The target was an LtfC/p132/Gp6 beta-sandwich domain-containing protein, possibly a single domain of it.

Target sequence: MTSPLIGGYDPDLRITLSVRQDFILLLRLKADDDGTAPNIHDIFPAGTTIDLRFYPDMAAVRAGTEIDGTAIQPTITDDGVFIRIESPIADKIPAKAEARLTVTYPSSYPNGDNLPWAKCRVARDD

The binder was a nanobody of 125 residues, with this starting sequence: QVQLQESGGGLVQAGGSLRLSCAASGRTLSDYSVGWFRQAPGKEREFVATIESDDGSTYYTDSVKGRFTISRDNAKNTVYLQMNSLKPDDTAVYYCAAFRIIRSSPTVRDIDFYWGQGTQVTVSS

The site spanned the target strands Ile24 to Leu29 and Leu115 to Lys119, nearby loops, and helical Asp42 and Ile43. The binder's CDR3 paired backbone to backbone with the first strand, while its framework lay against the target's Asp42 and Tyr105. Numbering is sequential along each chain, with no antibody scheme applied. All structures, and all verdicts on whether binding rose, fell or held steady, came from computation rather than experiment. Each variant carried swaps in the binder and was compared with the baseline, the best design up to that point.

Y59V with I111L was predicted to be neutral. Binder Val59 kept the target's Pro116 but lost Leu115. Binder Leu111 gave up packing on the target's Leu27 and Arg28, yet retained Leu29, Trp117 and its backbone hydrogen bonds, suggesting that a similar hydrophobic side chain could serve here. The baseline stayed.

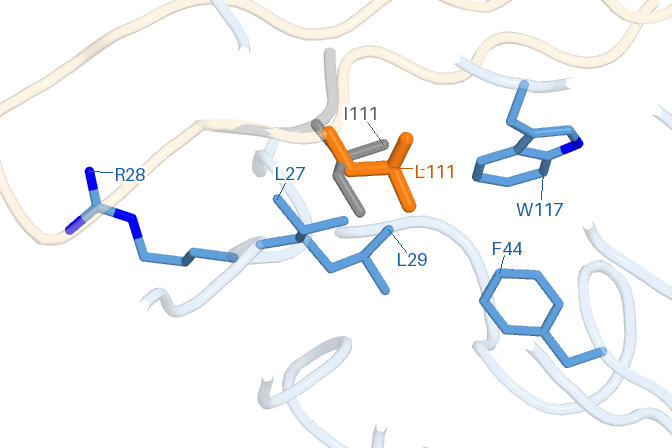
I111L beside target Leu27, Arg28, Leu29 and Trp117, with the old side chain gray, the new one orange and target residues blue. Here and below, any dashes link polar atoms that lie close in one sampled model; a bond that most other predictions lack is treated as absent in the text.

Combining D31N, Y32N, S33A and D110T gave a large predicted loss. Binder positions 31 and 32 only grazed the target before and after. Ala33 could not make the serine's hydrogen bond to the backbone of target Ile6, and uncharged Thr110 lost the salt bridge to target Arg28. Either might have mattered, but no swap was isolated.

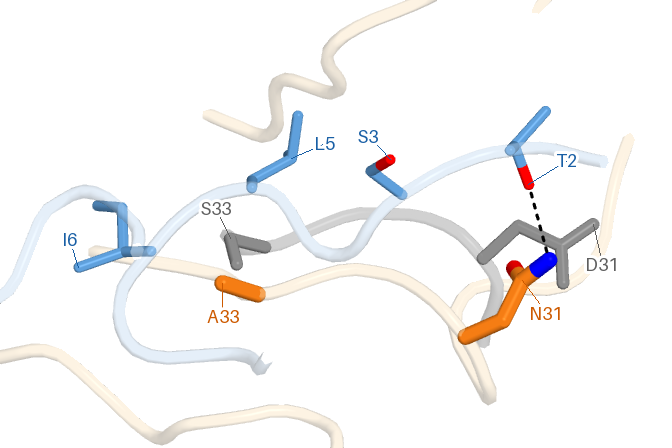
D31N and S33A near target Ser3, Leu5 and Ile6.

P106I ranked level with the baseline and was not kept. Proline and isoleucine alike merely brushed the target's Leu25, so there was probably little to gain or lose.

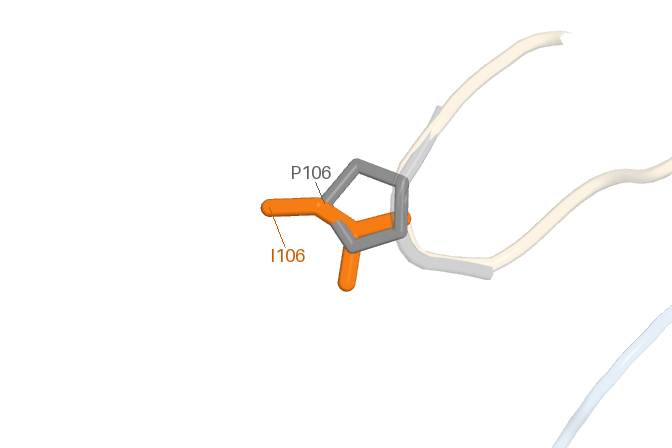
P106I, with no target residue close enough to be drawn.

Y114L was predicted to diminish binding. The binder's tyrosine had only skimmed target Asp32, and leucine made no lasting contact. Binder Gln1 also stopped packing on target Asp33, but these small changes did not clearly explain the result.

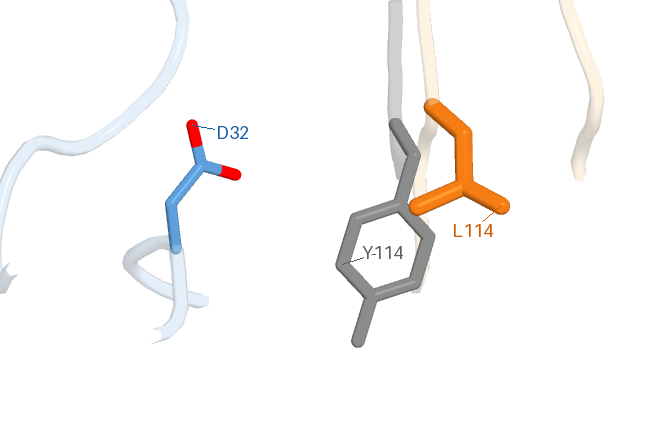
Y114L near target Asp32.

Together, F99Y and R109Y left predicted binding about unchanged, and neither was adopted. Binder Tyr99 held the target's Trp117 but released Ile6. Binder Tyr109 lost the arginine's hydrogen bonds to the backbone of target Asp12 and Leu13, keeping the one to Arg14. It still packed on Leu13, Leu25 and Leu27, so a ring tipped with a hydroxyl apparently could do much of arginine's job.

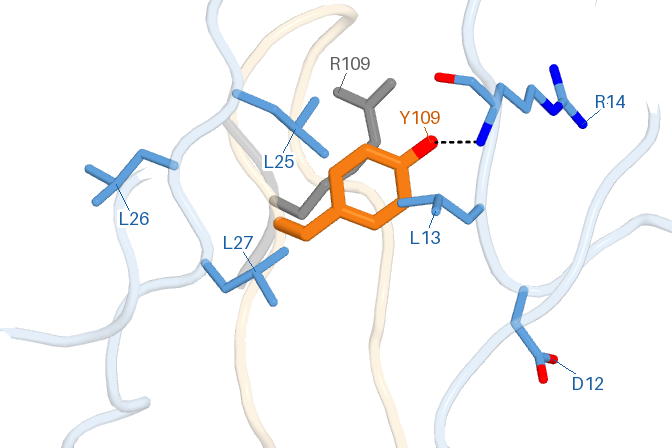
R109Y among target Asp12, Leu13, Arg14, Leu25 and Leu27.

I111D ranked far lower, and the complex could no longer be modelled with confidence. The binder's isoleucine had nestled among the target's Leu27, Arg28, Leu29 and Trp117. Burying a carboxylate in such largely hydrophobic surroundings would cost its hydration, a likely reason why aspartate fared so differently from leucine.

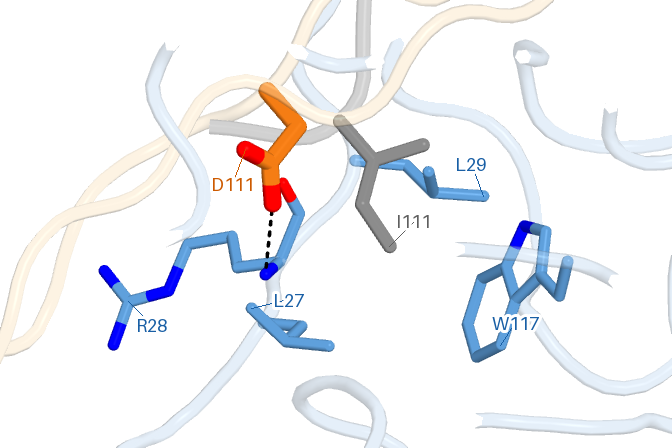
I111D beside target Leu27, Arg28, Leu29 and Trp117.

The pair D54L and D110R was predicted to be deleterious. Binder Leu54 extended its packing from the target's Gly8 to Tyr9 and Asp10. However, Arg110 replaced the salt bridge to target Arg28 with a close approach of two positive charges, and binder Ser104 lost its hydrogen bond to that same residue. Repulsion may have outweighed the added packing.

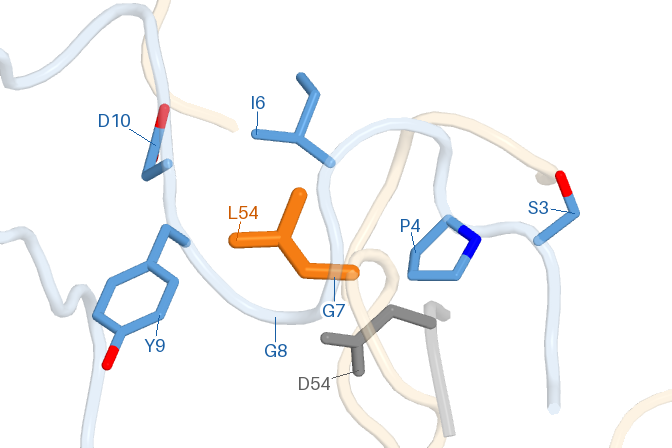
D54L near target Gly8, Tyr9 and Asp10.

A variant bearing S104G, P106V, R109I and F113I suffered a large predicted loss, leaving no reliable binding arrangement. Isoleucine at binder position 109 had no polar tip to offer the backbone of target Asp12 to Arg14, and position 113 lost the ring that had rested on target Pro38 and Ile43. Gly104 also lacked the hydroxyl that had bonded target Arg28. The blame could not be apportioned.

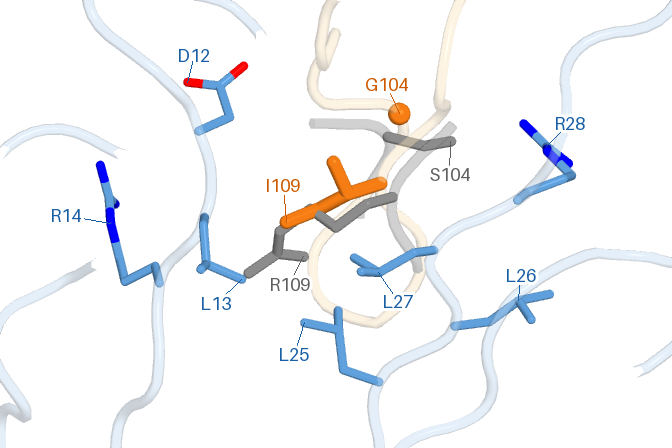
R109I and S104G near target Asp12, Leu13, Arg14, Leu27 and Arg28.

D54T, F99L, R100Y and S104N together ranked far below the baseline, with the binder's placement uncertain. The original residues had contacted the target's Gly8, Ile6 and Trp117, Leu5 (faintly), and Arg28, respectively. Removing the aromatic ring beside Trp117 was one plausible cause, but there were no dependable new contacts to judge by.

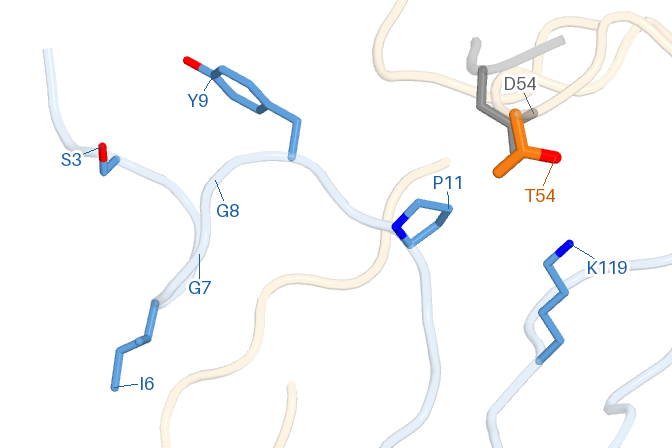
D54T near target Gly7, Gly8, Tyr9 and Lys119.

The set Y59L, F99G, T107I and R109Y brought a predicted loss, and the binder shifted. Its Gly99 exchanged packing on target Ile6 and Trp117 for a backbone hydrogen bond with Gly8, while its Leu59 traded target Pro116 for Pro4. Binder Ile107 and Tyr109 preserved the strand pairing. The new backbone bond may have been poor compensation for the missing ring.

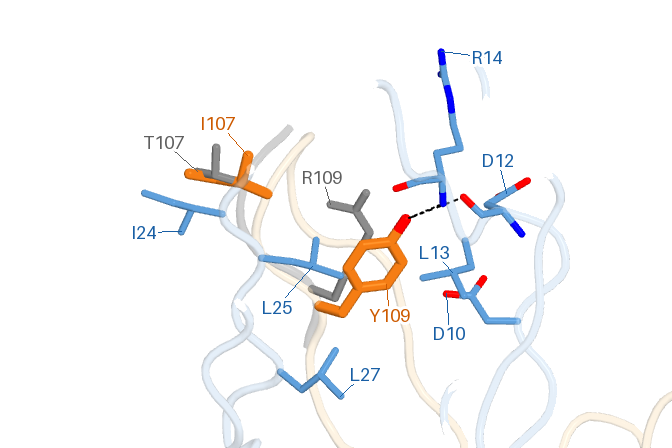
R109Y and T107I near target Asp12, Leu13, Arg14, Leu25 and Leu27.

S33A, D54H, Y59E and F113Y were jointly predicted to diminish binding sharply. Binder Ala33 lost its hold on target Ile6, His54 moved from target Gly8 to Leu5 and Tyr9, and Glu59 lost target Leu115, a poor partner for a charge. Tyr113 packed much as phenylalanine had. Both variants containing S33A had now fallen far, though neither tested it alone.

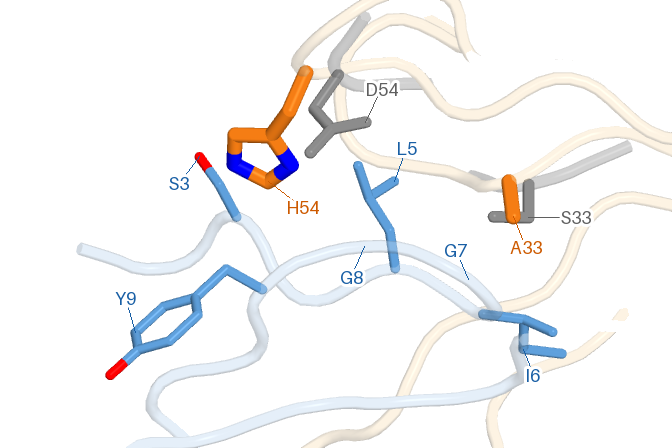
D54H and S33A near target Leu5, Ile6, Gly7 and Tyr9.

F99W was predicted to boost binding and became the baseline. The binder's tryptophan packed on target Trp117 and no longer on Ile6. A shorter contact list did not itself explain the gain, but the broader indole may have covered that hydrophobic patch better than phenylalanine.

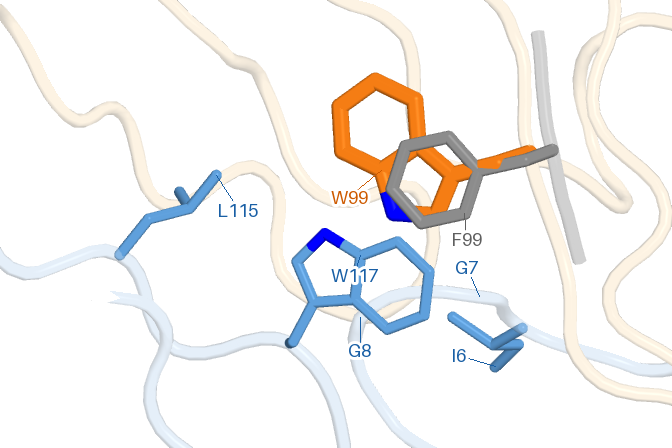
F99W beside target Ile6, Leu115 and Trp117.

On this background, D112E was predicted to be neutral and was set aside. The longer acid kept the salt bridge to target Lys30 while losing the packing against it, and binder Thr50 lost contact with target Leu115. Charge seemed to matter more than length here.

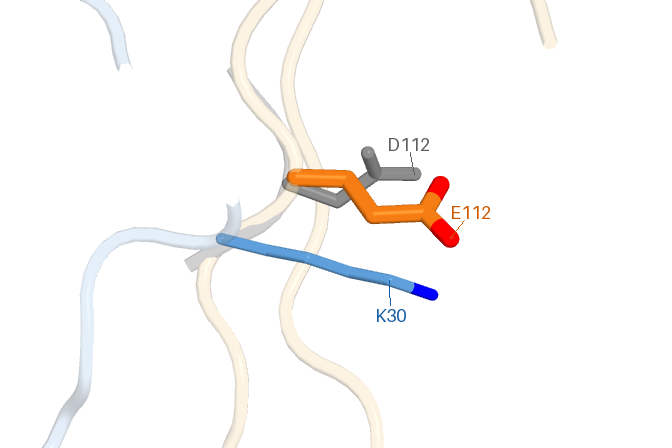
D112E beside target Lys30.

R103P with R109Y ranked higher, and both swaps were carried forward. Binder Arg103 had packed on the target's Asp12 and Arg14, close to the latter's like charge, whereas proline made no persistent contact. Binder Tyr109 packed on target Leu13, Leu25 and Leu27 and bonded the Arg14 backbone, and its neighbour Val108 gained target Leu26. Relief of repulsion may have helped, although the swaps were not separated.

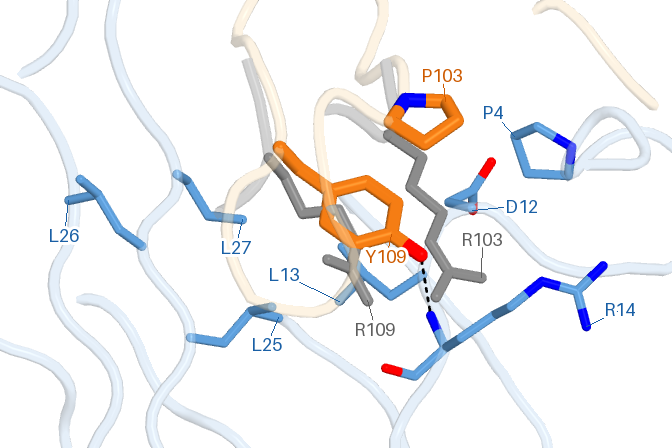
R109Y and R103P near target Asp12, Leu13, Arg14, Leu25 and Leu27.

S33N, E52M, S104A and D112E yielded a predicted gain and formed the new baseline. Binder position 33 by now had no stable contact with either side chain, and Met52 only brushed target Leu115 and Pro116. Ala104 gave up the hydrogen bond to target Arg28, showing it to be dispensable here, while Glu112 kept the bridge to target Lys30. The larger change was around target Asp113, which left the binder's Phe47, Thr61 and Asp62 for packing with Tyr59 and hydrogen bonds with the Tyr60 backbone. Separating the two aspartates may have contributed, but no single swap could be credited.

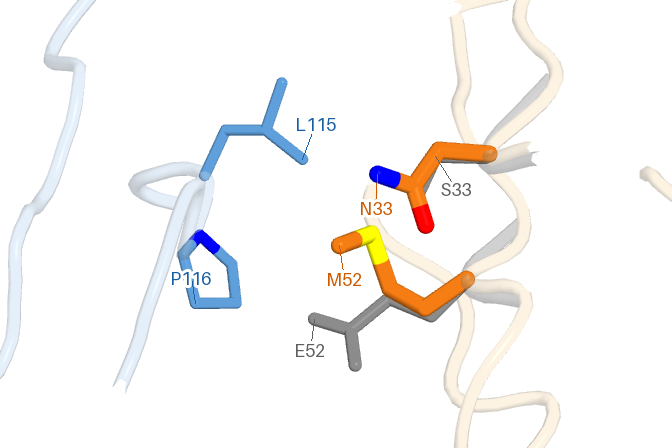
E52M and S33N, with target Leu115 and Pro116.

Pairing W99I with D110W ranked far lower and displaced the binder. Its Ile99 kept target Trp117 but lost Leu115. Its Trp110 packed along target Arg28, Leu29 and Lys30 but could form no salt bridge. The added bulk apparently did not make up for losing both the aromatic ring at 99 and the charge at 110.

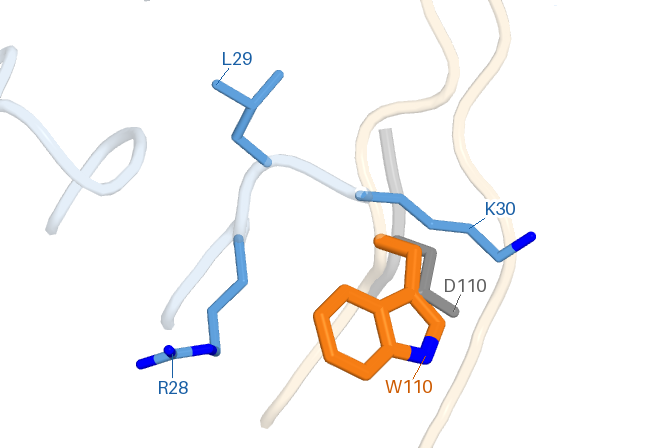
D110W beside target Arg28, Leu29 and Lys30.

The best design therefore carried S33N, E52M, F99W, R103P, S104A, R109Y and D112E. It ranked far above the start, with a confidently predicted interface.

Final sequence: QVQLQESGGGLVQAGGSLRLSCAASGRTLSDYNVGWFRQAPGKEREFVATIMSDDGSTYYTDSVKGRFTISRDNAKNTVYLQMNSLKPDDTAVYYCAAWRIIPASPTVYDIEFYWGQGTQVTVSS

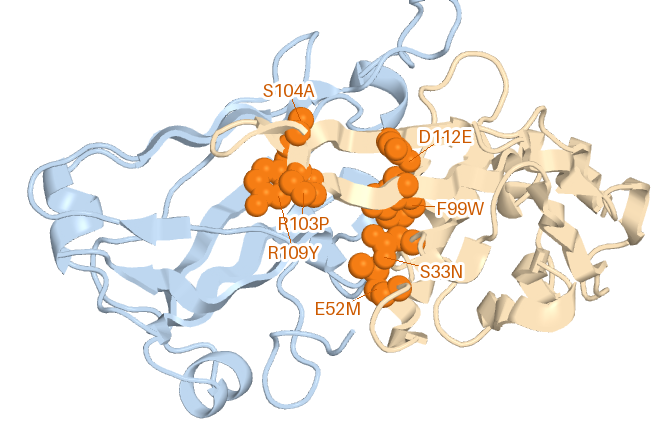
The whole final complex, with the target pale blue, the binder pale orange and side chains that differ from the start as orange spheres.

Overall, the predictions favored a CDR3 paired with the target's Leu26, Arg28 and Lys30 through the backbone of binder positions 107, 109 and 111. Position 111 called for a hydrophobic side chain such as isoleucine or leucine, and position 99 for an aromatic one, preferably tryptophan, both against target Trp117. Position 109 suited tyrosine or arginine, which could pack on leucines and still reach the backbone of target Arg14. Acids at 110 and 112 complemented target Arg28 and Lys30. Binder Tyr59 and Phe113 supplied further packing, and the framework added contacts from target Ser107 to Asp113.

The predictions argued most clearly against aspartate at 111 and leucine in place of Tyr114. Every variant that removed the acid at 110 or the ring at 99 also ranked lower, although always alongside other swaps. Like charges facing each other across the interface appeared best avoided.